# A minibinder against Histoplasma yeast-phase specific protein

A loop methionine, with a tyrosine two positions away on either side, stands out at this site on the yeast-phase specific protein of Histoplasma.

Target sequence: MKTIYSFTRFSLLYFLCAAAETSATFILKTTLDVGEAFGQLDYTPSGMRPVKWTPYMEYATPVMLDNSTQLEIFDQNTTYYLNWDNSTASTGIYFSNASLGSGITMLQMDADGCLQWLPATGNPNGWMWCYMMDYQYRMFFYNTSFIGPPEGCGFSPVCLIPYQNKKQGVFKGRQRF

Starting minibinder, 64 residues: MKGMNKEEKKKFLDSVSNEELKELIKEKAKEEGIPPPADLPYPGENEEDQKRIQREKIKEVLLK

A model of the two together, with the target as the first chain:
């Protein structure tokens, strides 16, 4: 009974938000060891498109969770989809690497507005930031039942917050990292 | 790479192994009082491409 009510409440709330904010988008937010950060689609010379974590909300890339359970990432006039690099998949660690055309599926928002990836049955909340060797924080997913994250990494939810918060310059002058 | 100018640093960094670069960047992080970076490969099409990309990123940081 409660599960059916919660599912119905989520579906109705999501529908109302989508209907009232048809043009509205979100940005990604997580909490690093050094503070709040927002998802920005990265640029690499190799053409890979990971998500990096920036303290500057105004640089966050707009996103939308679509009806195909994919996370769309809007880079100017180009739509990318959140996806994984498969080169390390045998370790259970997935790099974010946005792709054209399609991405990972079976994403949903939980009650707090944070992403779950349902195929990760052992750890649907396995969102992980890692501080990489170029001193950038990037988005990963770690589908493990193991003890904690690797050194230089941490688990933190990835949540969607309204895009309109991005246009406020409140965080621009208060870099934590 | 102590006391080197930028061109000398670049030549030195081009000559060292990937493992030596990783140790240099970890030592730099320790000296700056920041957390050690994760030893994870960058996205790439294959293992060789991943190593090349990581090497480029580390050198960019060390040459600053």
């Amino acid at each position: 009974m409660k599960t059916i009510y919660s599912f119905t409440r989520f579906s109705l709330l999501y529908f109302l938000c989508a209907a009232a904010e048809t043009s509205a988008t979100f940005i990604l937010k997580t909490t690093l060891d050094v503070g709040e950060a927002f998802g920005q689609l990265d640029y690499t010379p190799s053409g890979m498109r990971p998500v990096k974590w920036t303290p500057y909300m105004e640089y966050a890339t707009p996103v939308m969770l679509d009806n195909s359970t994919q996370l769309e990432i809007f880079d100017q006039n180009t739509t990318y989809y959140l996806n994984w690099d498969n080169s390390t998949a045998s370790t259970g660690i997935y790099f974010s690497n946005a792709s054209l055309g399609s991405g990972i599926t079976m994403l949903q928002m939980d009650a707090d507005g944070c992403l779950q990836w349902l195929p990760a049955t052992g750890n649907p909340n396995g969102w992980m930031w890692c501080y990489m060797m170029d001193y950038q924080y990037r988005m990963f997913f770690y589908n493990t039942s193991f003890i904690g994250p690797p050194e230089g990494c941490g688990f933190s939810p990835v949540c969607l917050i309204p895009y309109q918060n991005k246009k406020q310059g409140v965080f621009k002058g208060r870099q934590r990292f | 790479m102590k006391g080197m100018n930028k061109e000398e640093k670049k030549k030195f960094l081009d000559s060292v192994s990937n493992e030596e670069l990783k140790e240099l960047i970890k030592e730099k992080a320790k000296e700056e009082g920041i957390p050690p970076p994760a030893d994870l490969p960058y996205p790439g099409e294959n293992e060789e491409d991943q190593k090349r990309i990581q090497r480029e990123k580390i050198k960019e940081v060390l040459l600053k």

Structures, and whether each mutation helped, harmed or preserved binding, were computed rather than measured. All mutations were in the binder, and each trial was built on and compared with the baseline, the best design up to that point.

## The binder's long loop and flanking helices

Trial 1 placed P36F, P41F and Y42F in the loop between helices 2 and 3. The starting design could not be placed reliably on the target, so its residues had no assignable contacts. Introduced into this binder, the three were a predicted setback for binding. The variant's position was also uncertain, leaving the result unexplained.

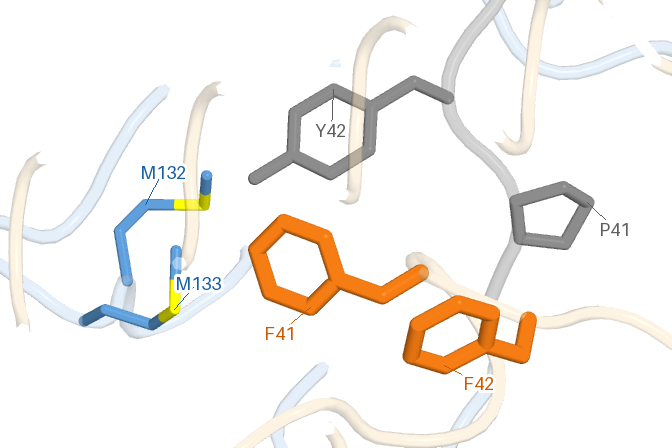
Y42F and P41F near target M132 and M133, with the old binder laid onto the new pose, old side chains gray, new ones orange and target residues blue. Only one of the repeated predictions is pictured each time, with dashes for its possible hydrogen bonds; only those that persist from model to model count as bonds in the text.

Trial 2 made P35S, exchanging a rigid loop proline, contacts unknown, for a small polar residue. With it in place, the target was predicted to be engaged about as well as by the baseline. No clear pose emerged, and proline stayed.

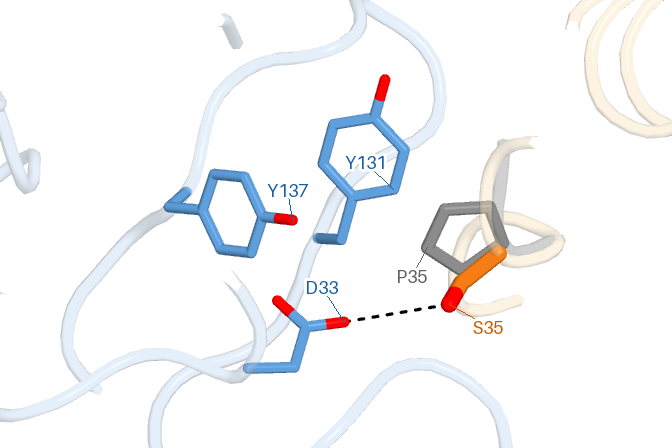
P35S with target D33, Y131 and Y137.

Trial 3 combined K22M in helix 2 with Y42H and P43D in the loop, all at positions without known partners. Against the baseline, these were predicted to leave a poorer binder. With the pose unresolved, no contact could account for it.

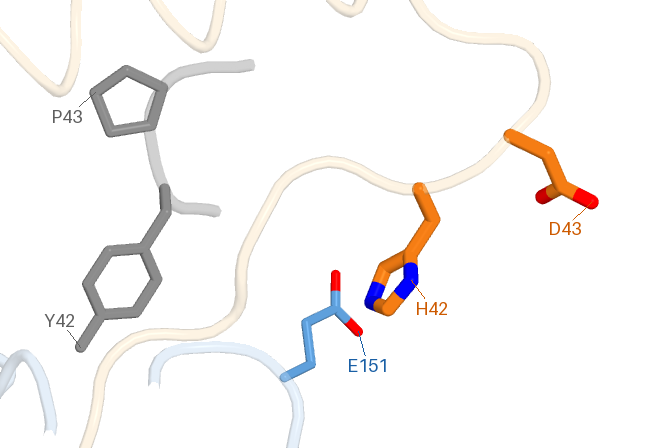
Y42H and P43D near target E151, with the old binder laid onto the new pose.

Trial 4 used V61L to lengthen a helix 3 side chain whose contacts were undefined. The mutation was a computed setback for binding. Leucine may have fitted less well than the shorter valine, but there was no dependable complex in which to check.

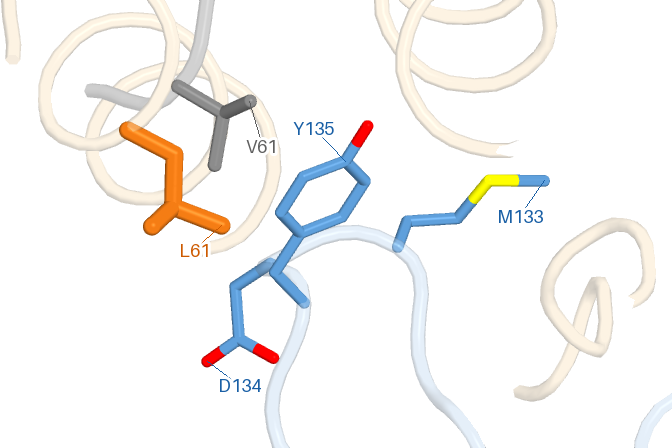
V61L with target M133, D134 and Y135.

Trial 5 brought polar residues into helix 2 and the loop through I25T, Y42Q and G44N, again without known prior contacts. With these in place, modelled engagement was worse than the baseline's. Placement remained uncertain, and the loss of nonpolar surface was only a possible cause.

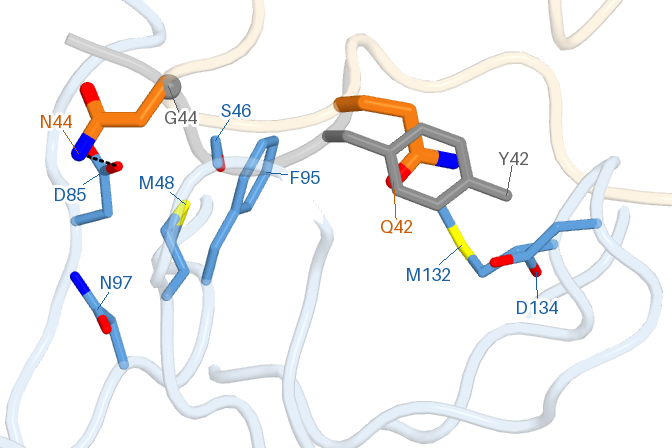
Y42Q and G44N with target S46, M48, D85, F95, N97, M132 and D134.

Trial 6, K28Y, substituted an aromatic ring for a helix 2 lysine with no established partner. Binding was predicted to be essentially unchanged. The binder still lacked a settled position, and the starting design remained the baseline.

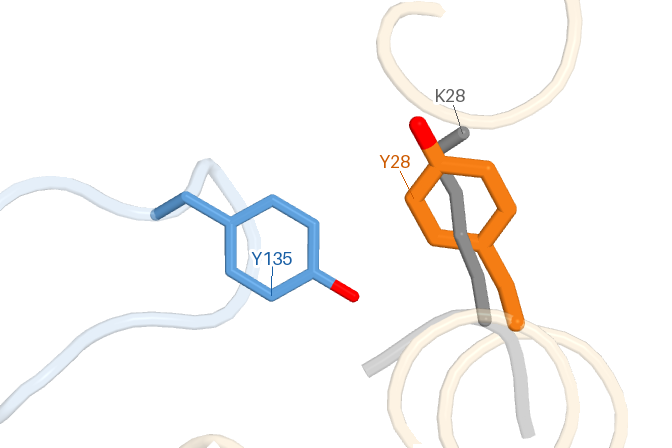
K28Y beside target Y135.

## The ends of the loop

Trial 7, I34F, put an aromatic ring near the beginning of the loop, where the isoleucine's contacts were unknown. Introduced into this binder, it was a predicted improvement and was carried forward. The complex could now be modelled with confidence, with binder F34 against target R176. A flat ring can lie along an arginine side chain, which may have helped settle the loop.

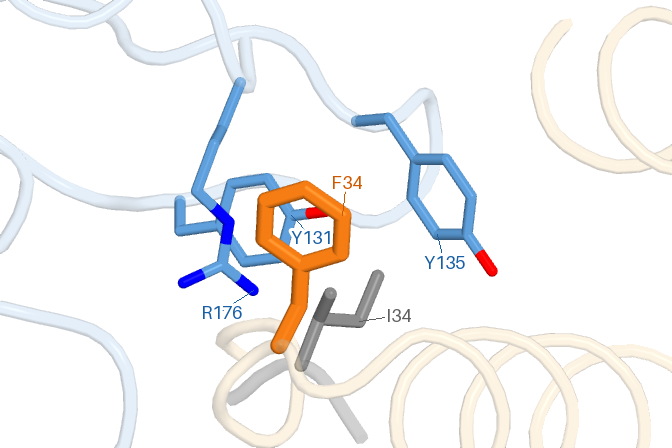
I34F with target Y131, Y135 and R176.

Trial 8 made G44T toward the loop's other end, where glycine grazed target M48 and S87. With threonine in place, predicted engagement was worse than the baseline's, and the pose became uncertain. Glycine permits tight turns and close approaches that a branched side chain may have obstructed.

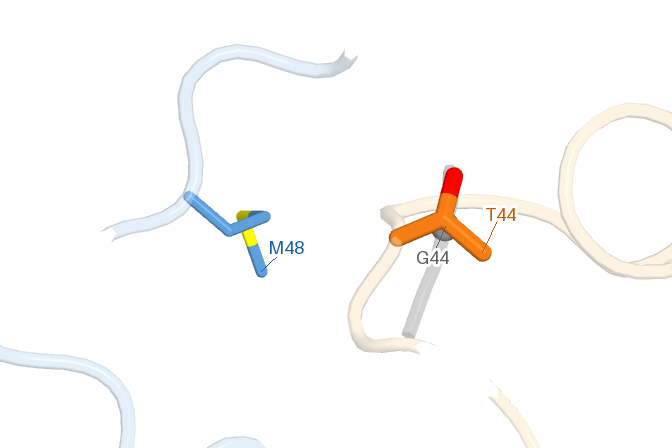
G44T beside target M48.

Trial 9 combined F34N, P35D and A38G. Binder F34 had rested on target R176 and binder P35 on target Y131, while binder A38 touched target G152 and shared a backbone hydrogen bond with target Y131. Against the baseline, the set was predicted to leave a far poorer binder. No reliable pose survived. Less nonpolar packing and a more flexible loop were plausible causes, though no single mutation could be blamed.

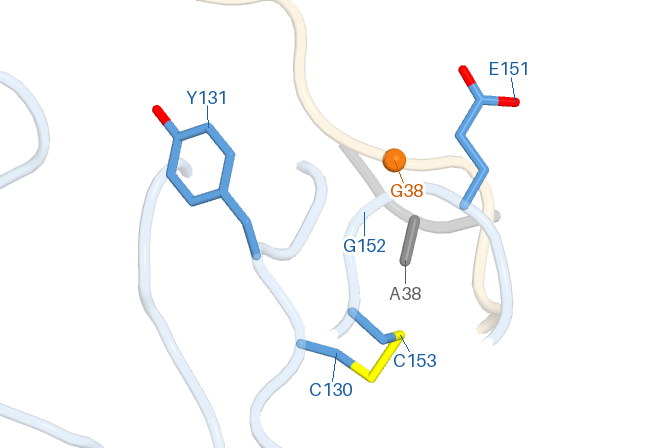
A38G with target C130, Y131, E151, G152 and C153.

## Helix 3 opposite target P45

Trial 10 made I53Y in helix 3, where isoleucine brushed target P45 and S46. It was computed to be a neutral change for binding and was not kept. The tyrosine lay against target T44 and P45, binder F34 gained contact with target Y135, and binder Y42 hydrogen-bonded to the backbone of target M133. These added contacts brought no clear predicted benefit.

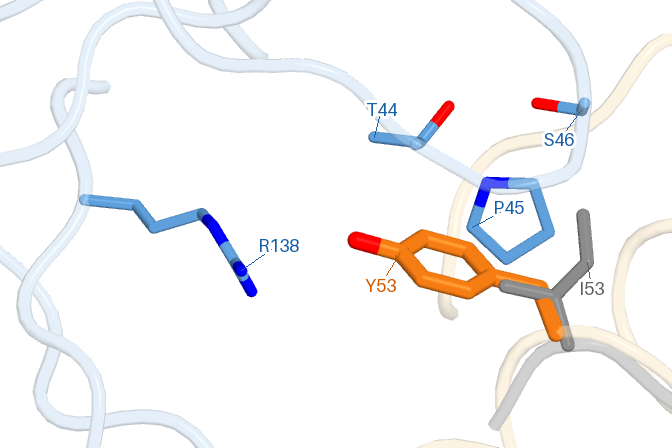
I53Y with target T44, P45, S46 and R138.

Trial 11 joined E32Q in helix 2 to Q54N and K57E in helix 3. The old glutamate had lightly touched target Y135 and R176, and the glutamine had skimmed target M133. The lysine had lain against target P45 and D134, near the like charge of target R138. With all three in place, the target was predicted to be engaged worse than by the baseline. The pose lost definition. A carboxylate near target D134 may have traded one repulsion for another, but K57E was not tested alone.

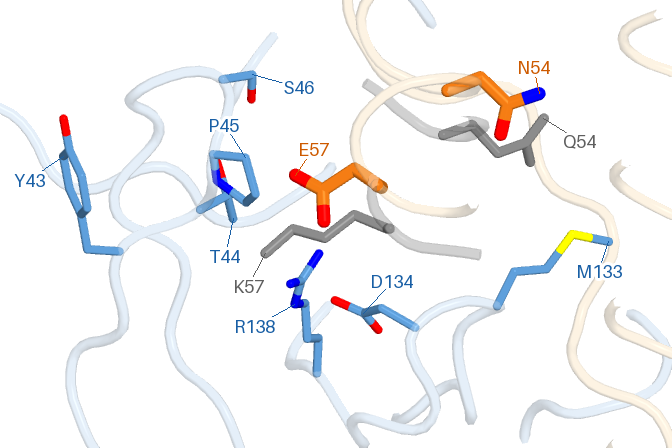
K57E and Q54N with target P45, M133, D134, R138 and nearby residues.

## The middle of the loop and target Y131

Trial 12, P37Q, replaced a loop proline that sat against target Y131, M132 and M133. Against the baseline, it was predicted to leave a far better binder, and it was adopted. Glutamine retained the contacts with target Y131 and M133. Binder E32 gained a hydrogen bond to target Y135, binder F34 moved from target R176 onto that same tyrosine, and binder A38 reached target C130. Because the new contacts arose elsewhere, releasing proline's backbone constraint may have let the surrounding segment seat better.

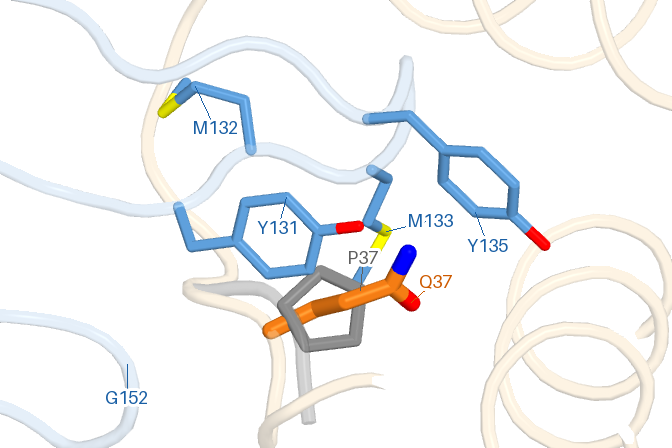
P37Q with target Y131, M132, M133, Y135 and G152.

Trial 13 combined Q37V, A38G and L40M. The glutamine had touched target Y131 and M133, the leucine target C130 and F140, and the alanine target C130 and G152, besides making its backbone bond. Introduced together, the mutations were a large predicted setback.

Valine and methionine both touched more of the target, the former adding M132 and Y135 and the latter I93, P150 and C153. Glycine kept the bond to target Y131 but lost alanine's packing. Although the backbone of binder I25 gained a hydrogen bond to target Y135, binder E32 lost its own. Binder P36 also left target E151, and binder G44 lost a backbone hydrogen bond to target D85. The loop may have shifted unfavorably, through a mutation this trial could not single out.

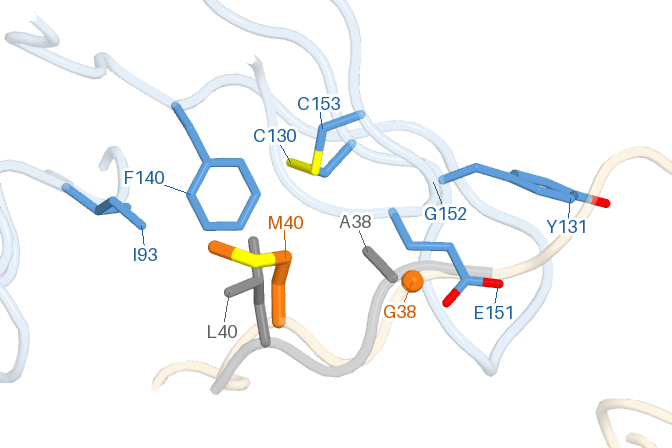
L40M and A38G with target I93, C130, Y131, F140, E151, G152 and C153.

## The flanks of the site

Trial 14 made K10E, L21I and K57L, one in each helix. Binder K10 and L21 had no consistent target contact, while binder K57 lay against target D134, close to target R138. With these in place, the target was predicted to be engaged better than by the baseline, and all three were kept. Binder L57 nestled against target P45 and D134. Binder Q50 gained a hydrogen bond to the backbone of target S87, while binder G44 lost its bond to target D85. Unlike lysine or glutamate, leucine would be repelled by neither nearby target charge. This was a plausible explanation, although the other mutations may have contributed.

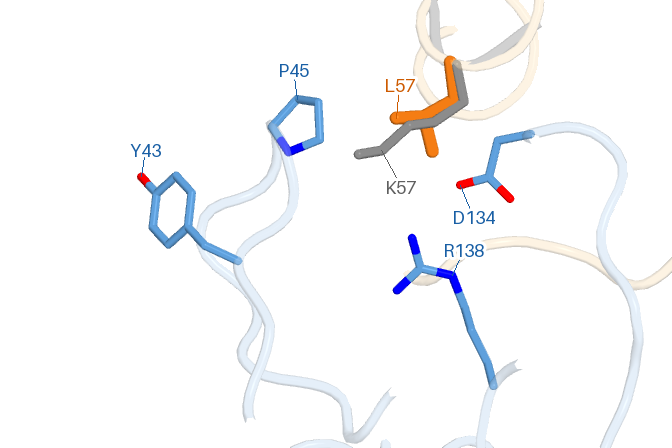
K57L with target Y43, P45, D134 and R138.

Trial 15, P35I, replaced the loop proline resting on target Y131. Against the baseline, it was predicted to leave a poorer binder. Isoleucine kept that contact and added target D33 and W129, so lost packing did not explain the result. Proline may have helped shape the bound loop, though serine had been tolerated before the pose was defined.

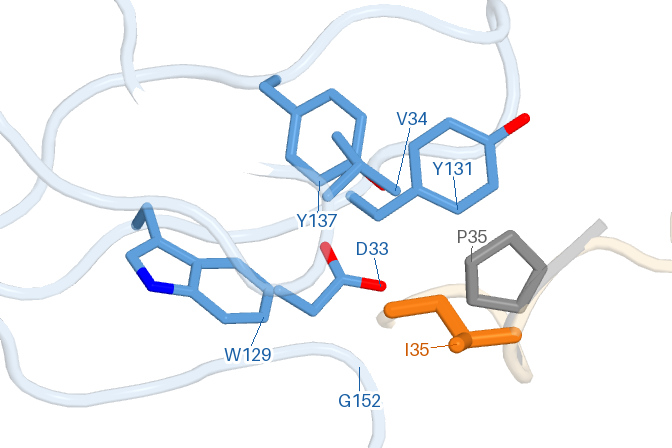
P35I with target D33, V34, W129, Y131, Y137 and G152.

## The whole interface

The best design came from trial 14 and carried K10E, L21I, I34F, P37Q and K57L. It had a confidently modelled interface and was predicted to bind far better than the start.

Final sequence: MKGMNKEEKEKFLDSVSNEEIKELIKEKAKEEGFPPQADLPYPGENEEDQKRIQRELIKEVLLK

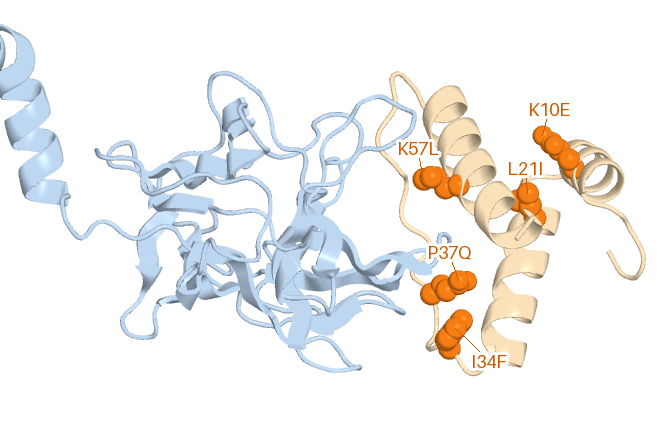
The final complex, with the target pale blue, the binder pale orange and side chains that differ from the start as orange spheres.

The predictions favored a binder loop laid along target Y131 to Y135. They preferred aromatic F34 against those two tyrosines, P35 beside it, and glutamine over proline at binder position 37. Small binder A38 paired its backbone with target Y131, and aliphatic binder L40 covered target C130 and F140. Binder Y42, never mutated alone, set its ring against target F95 and M132 and hydrogen-bonded to target D134.

From the helices, nonpolar binder I25 and I58 met target M133, while polar binder E32 and Q50 supplied hydrogen bonds to target Y135 and S87. Uncharged leucine appeared to suit binder position 57, and valine was preferred to leucine at 61.

The predictions disfavored threonine in place of binder G44, isoleucine at position 35, and both combinations that put glycine at 38. Overall, they favored side chains that appeared to let the loop seat well over ones that merely touched more of the target.